# Reading a nanobody interface, swap by swap

An arginine projects from a strand of the target, a metal-binding protein from Bacteroidota, offering both a positive charge and a long side chain to lie against. The site also takes in a helix bearing two lysines, a valine and an alanine. All structures and binding effects here come from a computer model, not from measurement.

Target sequence: MKKLPKLGCACEKQDLIESEYRTSNVGIDFTGGRNAEVSIIQCKLCQRIWLKYLVENESLTKSWRWYKGIIAKKEVAGMRPEDAVEHLENLDWYIFGGSYFESTGTFGQGKLNVDL

Starting nanobody: QVQLQESGGGLVQPGGSLRLSCAASGFSSPDDLDSWVRQAPGEGREWVSSISVGTLTAYYADSVKGRFTIARDNVKNTLYLLMDSLKSDDTAVYYCARLAVNPREELEIYWGQGTQVTVSS

Computed backbone of the complex, before any changes:
């Protein structure tokens, strides 16, 4: 089990508002009917690049979930929406939140809860 | 803006060699990363190689290490992929890409149109 990293920037503790990132759209992950939004975001404060996965189940209330994990610059051009969950699940850690978790930012690792 | 144009694709026999070029125009920054990405018919995109514009540090996918060489001529703003020991599995459309922050402070991936590489006897 890998230890959680020591974090310095606010973006490494919680999701900041959209205007604090530079964003590039990757596409939609249609796996299992999720229609999840996948993007690459770069924090304007510390320049860290994140892979962000945003998903809901429109038939349920409080089902919004977002996941945000580190992605290296060299991995960005090859990132496909359908591979985003696997990428995040293989990280030492990621950050997640949303109405489903009632959280603005929680450290996680391992399996993402994307199939409600 | 940034425009990327690949050339050098073609038909080659197994074990052969090919050099791809990607001519770039528009802005560039030492913080940019140039990449080659390929896509075979019916497959998703597969990252091949990247090079930092500023440091010229190169990175390779395991499937191409030792056979492919990425290079960049910063004076000509041109990216290269030297492919040796080609296999049928290397058959794909090869795209060059640049990850950059544009003058409007937006993170963008600029793509070329692709060039076909076919490895067949």

Numbering runs sequentially along each chain, not by an antibody scheme. Each variant is built on and compared with the template, the best design so far.

## 1. Ala97Val

Binder Ala97, at the base of CDR3, grazes target Ala77. How does valine fare there?

It ranks far worse, and the model cannot place the binder reliably. The branched side chain may need more room than is available.

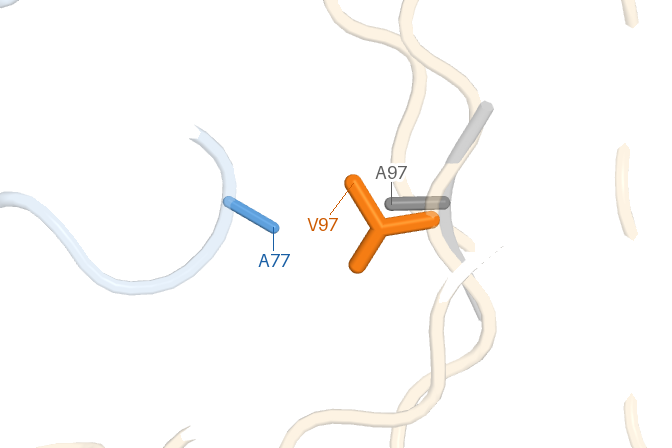
Ala97Val beside target Ala77, with the old side chain gray, the new one orange and the target blue. Here and below, any dashes link polar atoms that lie close in one sampled model; the discussion ignores those that don't recur across predictions.

## 2. Glu105Asp

In CDR3, Glu105 forms a salt bridge with target Arg22. What follows from shortening it by one carbon?

Predicted affinity increases greatly, and this variant becomes the template. Asp105 keeps the bridge, rests against Arg22 and also pairs with target Lys44. The shorter side chain probably holds its charge where both basic residues can reach it.

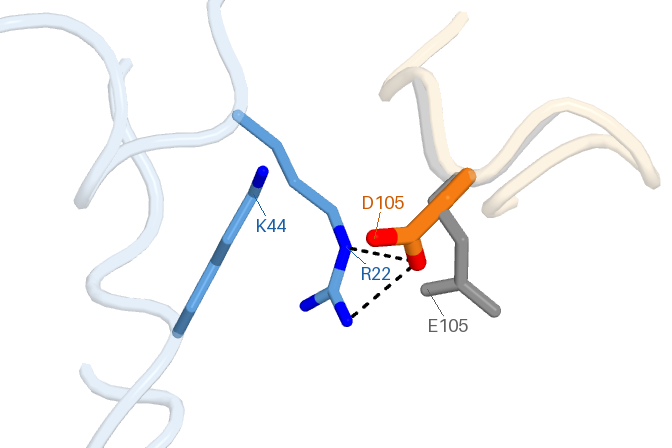
Glu105Asp with target Arg22 and Lys44.

## 3. Leu99Gln + Val101Asp + Leu107Ile

Within CDR3, Leu99 touches target Lys73 and Val76, Val101 touches Arg22, and Leu107 lies across Arg22, Ser24 and Ile40. What if the first two turn polar and the third changes its branching?

The variant is predicted to bind far worse, with no dependable placement. Lost nonpolar packing is a plausible cause, though no single swap can be blamed.

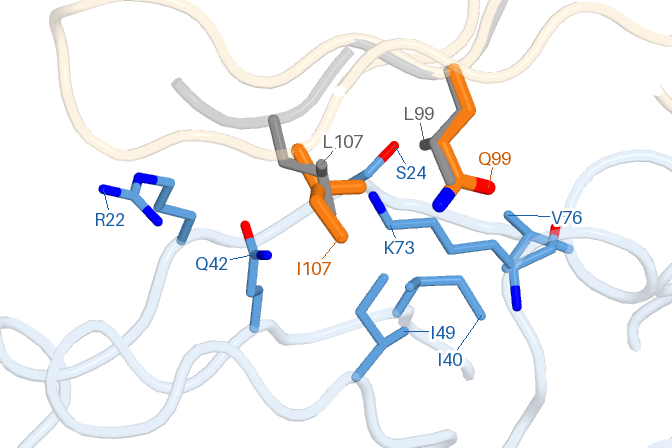
Leu107Ile and Leu99Gln near target Arg22, Ser24, Ile40, Lys73 and Val76.

## 4. Asp31Pro

Asp31 of CDR1 makes a backbone hydrogen bond to target Lys73. Does proline suit this position?

Proline is expected to hurt badly, and the modelled complex becomes uncertain. Its ring restricts the backbone and may bend the loop away from that bond.

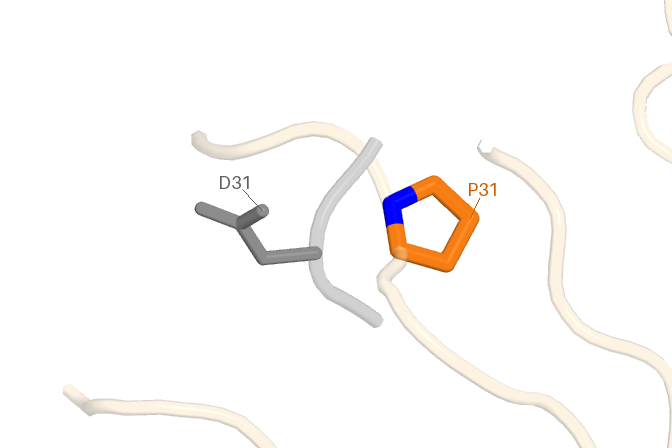
Asp31Pro, with no target residue near enough to be drawn.

## 5. Leu33Trp + Tyr59His + Leu99Gly

Three binder residues meet the target helix: CDR1's Leu33 at Lys73 and Lys74, CDR2's Tyr59 at Lys74, and Leu99 at Lys73 and Val76. What does resizing them do?

Predicted affinity decreases sharply, and no clear arrangement emerges. Tryptophan may crowd the helix while glycine leaves a hollow, but their effects cannot be separated.

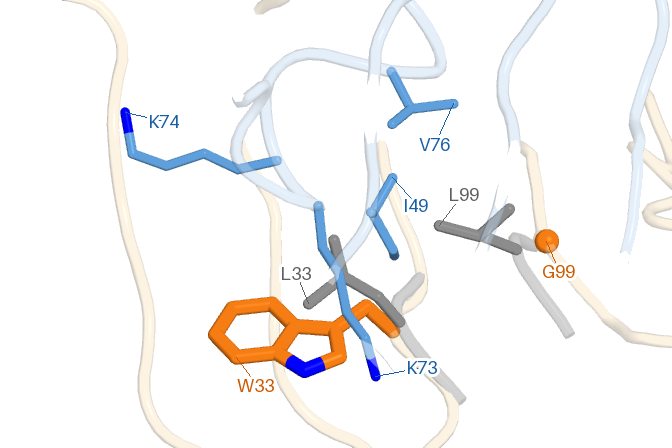
Leu33Trp and Leu99Gly with target Ile49, Lys73, Lys74 and Val76.

## 6. Ser50Glu + Asp105Tyr

Ser50 in CDR2 brushes target Lys74, while binder Asp105 pairs with Arg22 and Lys44. What happens when one position gains an acid and the other trades its acid for a ring?

This ranks far worse, leaving no trustworthy contacts to inspect. Losing the salt bridges is a likely cause, although Glu50 may contribute.

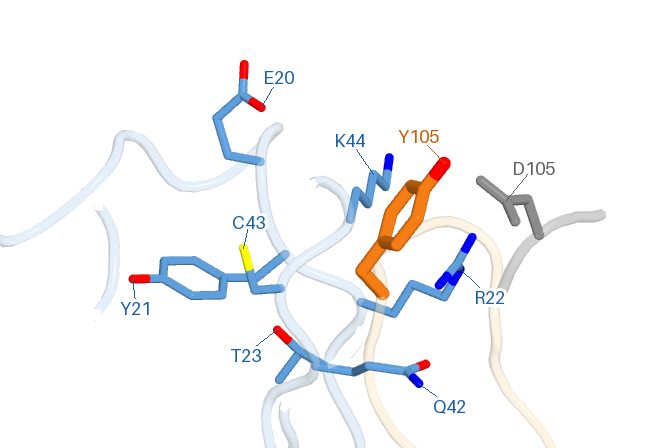
Asp105Tyr among target residues including Arg22, Gln42 and Lys44.

## 7. Asp31Gly + Leu33Ile + Leu99Thr

Binder Asp31, Leu33 and Leu99 all contact target Lys73, with the leucines also reaching Lys74 and Val76, respectively. How do a glycine and two beta-branched residues compare?

Together they are predicted to diminish binding greatly, and the binder's position is unresolved. A looser CDR1 or a poorer fit against the helix could be responsible.

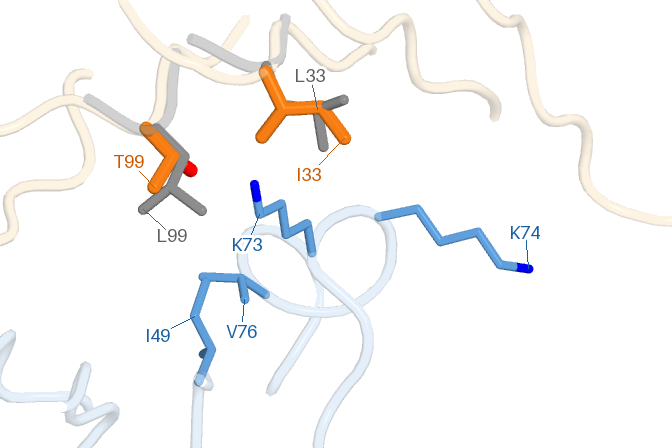
Leu33Ile and Leu99Thr beside target Ile49, Lys73, Lys74 and Val76.

## 8. Leu33Asp + Ser50Arg + Val101Trp

Binder Leu33 leans on target Lys73 and Lys74, Ser50 skims Lys74, and Val101 meets Arg22. What comes of adding two charges and a large ring?

The design is predicted to bind far worse and finds no convincing placement. Arg50 might repel Lys74, and either other swap could disturb packing.

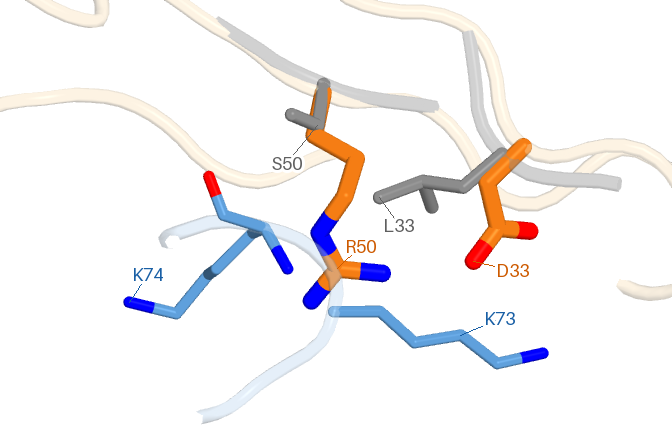
Ser50Arg and Leu33Asp with target Lys73 and Lys74.

## 9. Asp105Trp

Binder Asp105 bridges target Arg22 and Lys44. How does tryptophan, which can stack against positive groups, perform instead?

Predicted affinity decreases steeply, and the complex cannot be modelled with confidence. Because this swap stands alone, it suggests that a large ring is no substitute for the compact acid.

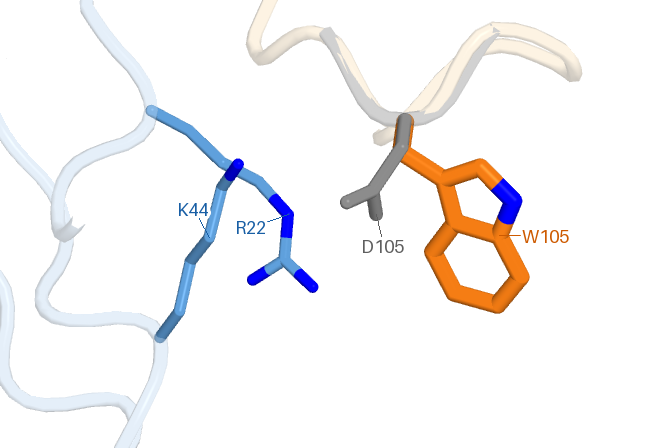
Asp105Trp beside target Arg22 and Lys44.

## 10. Tyr59Arg + Leu107Tyr + Ile109Val

Binder Tyr59 touches target Lys74, Leu107 covers Arg22, Ser24 and Ile40, and CDR3's Ile109 meets Val76. Where does changing all three leave the design?

It ranks far worse, with no reliable binding geometry. Repulsion near Lys74, crowding at the strands and reduced contact with Val76 are all possible reasons.

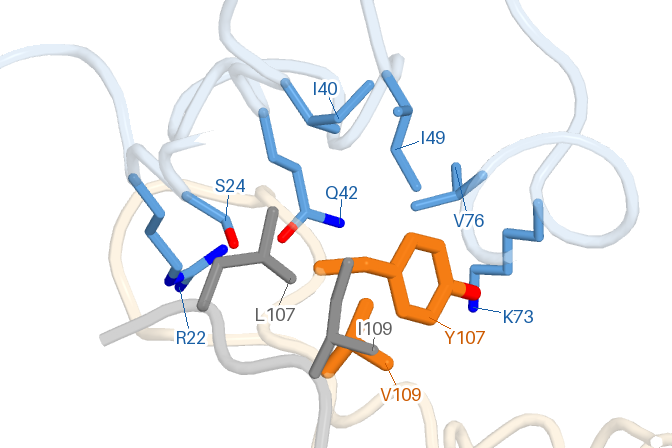
Leu107Tyr and Ile109Val near target Arg22, Ser24, Ile40 and Val76.

## 11. Glu108Val + Ile109Leu

In CDR3, Glu108 only just reaches target Ser24, and Ile109 sits against Val76. What is the effect of removing the charge and reshaping its neighbor?

The pair is predicted to boost binding and joins Asp105 in the template. Val108 still only grazes Ser24, while Leu109 rests on target Ala77 in place of Val76. Leucine may fit the helix better, though losing the acid could also matter.

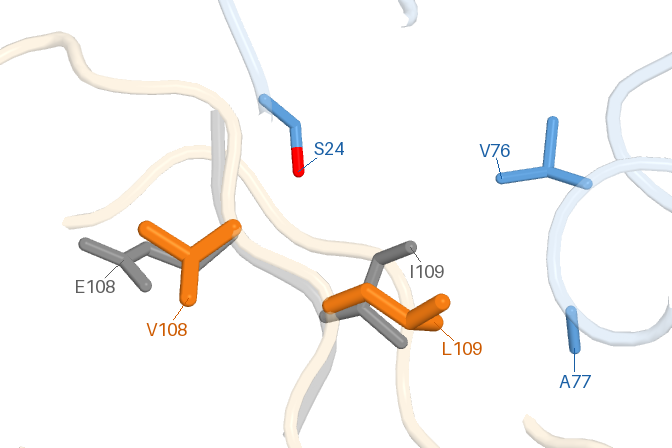
Ile109Leu and Glu108Val with target Ser24, Val76 and Ala77.

## 12. Leu33Asp + Ser50Glu + Leu107Glu

Binder Leu33 contacts target Lys73 and Lys74, Ser50 lightly touches Lys74, and Leu107 spans Arg22, Ser24 and Ile40. Do three acids suit these largely basic surroundings?

They are expected to hurt severely, and the model settles on no firm placement. The leucines probably pack against the hydrocarbon stems of lysine and arginine, a role that acids fill poorly.

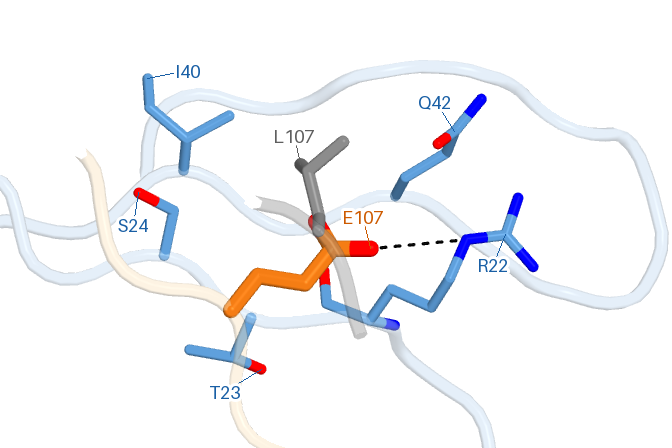
Leu107Glu near target Arg22, Ser24, Ile40 and Gln42.

## 13. Leu107Arg

Binder Leu107 lies on the target strands at Arg22, Ser24 and Ile40. What does a long, positive side chain do here?

This lone swap ranks far worse and leaves the contacts uncertain. Arginine likely puts like charge beside Arg22 and gives up nonpolar contact with Ile40.

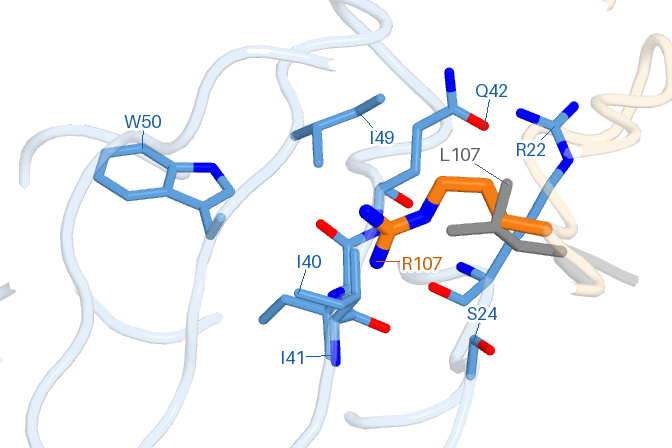
Leu107Arg among target residues including Arg22, Ser24, Ile40 and Ile49.

## 14. Ser28Thr + Leu33Met + Ser52Asp

Ser28 in CDR1 and Ser52 in CDR2 make no consistent target contact, whereas Leu33 presses on target Lys73 and Lys74. How does this combination fare?

Predicted affinity increases, and all three swaps enter the template. Met33 keeps both lysine contacts, while Thr28 and Asp52 still lack a steady partner. Binder Ser50 now packs against Lys74 and hydrogen-bonds to its backbone. Framework Trp47 trades its packing on Lys74 for a hydrogen bond to that backbone, one also seen in the starting design. Flexible methionine may let the helix seat better, but the credit cannot be assigned to one swap.

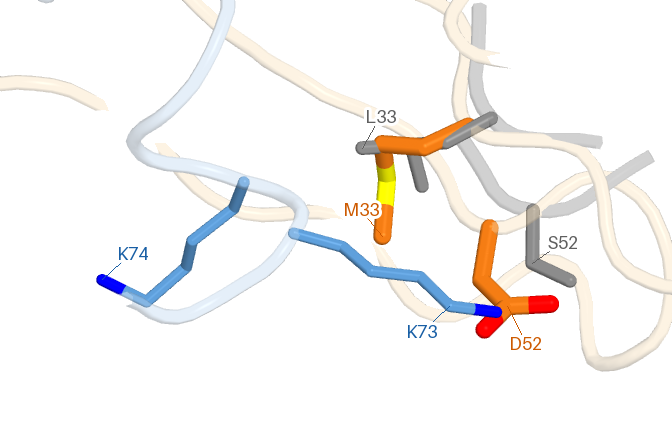
Leu33Met and Ser52Asp with target Lys73 and Lys74.

## 15. Met33Asp + Asp105Leu

Binder Met33 touches target Lys73 and Lys74, and in this template Asp105 packs and pairs with Arg22 alone. What if the nonpolar position turns acidic and the acidic one nonpolar?

The variant is predicted to bind far worse. Asp33 retains Lys73 but loses Lys74, and Leu105 has no salt bridge and scarcely reaches Arg22. Both losses plausibly contribute.

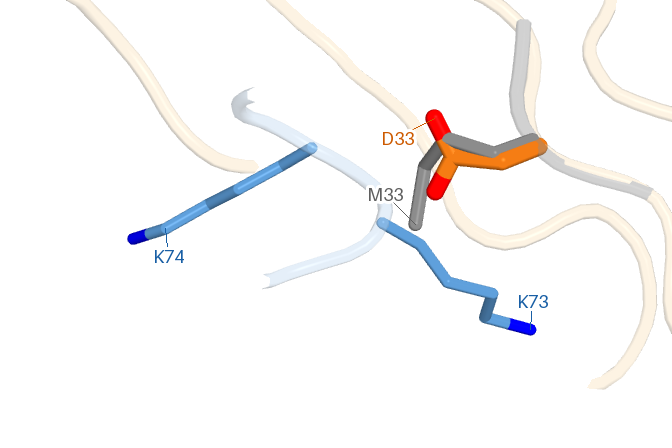
Met33Asp beside target Lys73 and Lys74.

## 16. Asp31Asn

Binder Asp31 still makes its backbone hydrogen bond to target Lys73. How does a neutral residue of similar shape compare?

Predicted affinity is essentially unchanged, so the template keeps Asp31. Asn31 makes the same bond, suggesting that this contact does not need the charge.

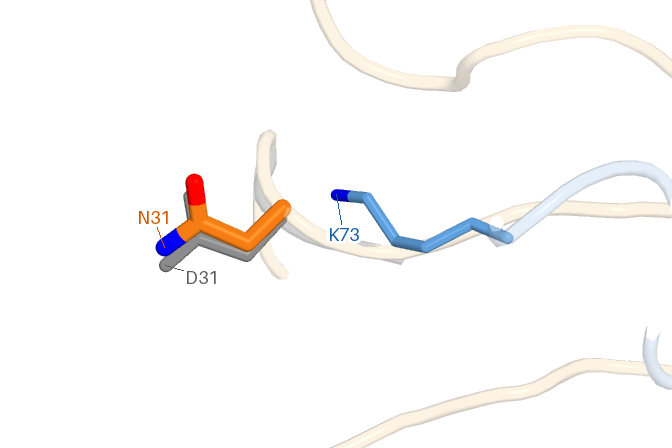
Asp31Asn with target Lys73.

## What the predictions favor

The best design carries Ser28Thr + Leu33Met + Ser52Asp + Glu105Asp + Glu108Val + Ile109Leu. It ranks far better than the start, and its interface is modelled with confidence.

Final nanobody: QVQLQESGGGLVQPGGSLRLSCAASGFTSPDDMDSWVRQAPGEGREWVSSIDVGTLTAYYADSVKGRFTIARDNVKNTLYLLMDSLKSDDTAVYYCARLAVNPRDELVLYWGQGTQVTVSS

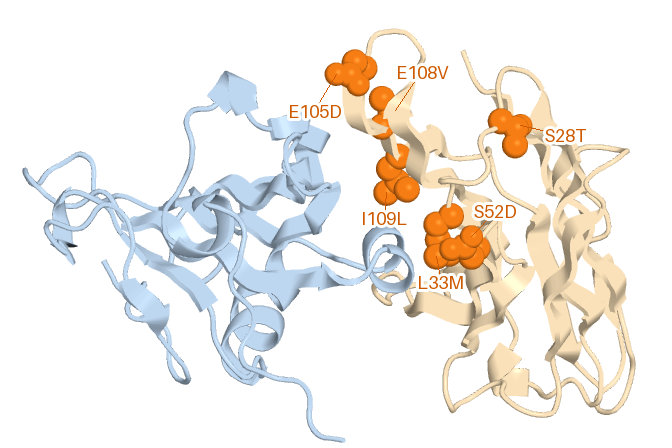
The whole final complex, with the target pale blue, the binder pale orange and side chains that differ from the start as orange spheres.

At the target's strands, the predictions favor a short acid at binder position 105 to pair with Arg22, and leucine at 107 to cover Arg22, Ser24 and Ile40. Single swaps support both preferences. Binder Val101 adds packing against the same arginine.

Along the target's helix, they favor medium-sized nonpolar side chains: binder Met33 on Lys73 and Lys74, Leu99 on Lys73 and Val76, and Leu109 on Ala77. This evidence is less direct, because these positions changed only in combinations. Framework Val37 and Trp111 also rest on target Ala77, while binder Trp47, Ser50 and Tyr59 hold Lys74. Binder position 31 accepts aspartate or asparagine for its backbone bond, and position 97 does better as a small alanine than as valine.

The predictions disfavor proline at 31, tryptophan at 105 and arginine at 107, along with every tested combination that removes the acid at 105 or puts one at 33, 50, 101 or 107. Although the site is rich in lysine and arginine, much of it appears to call for close nonpolar packing, with a negative charge placed precisely beside target Arg22.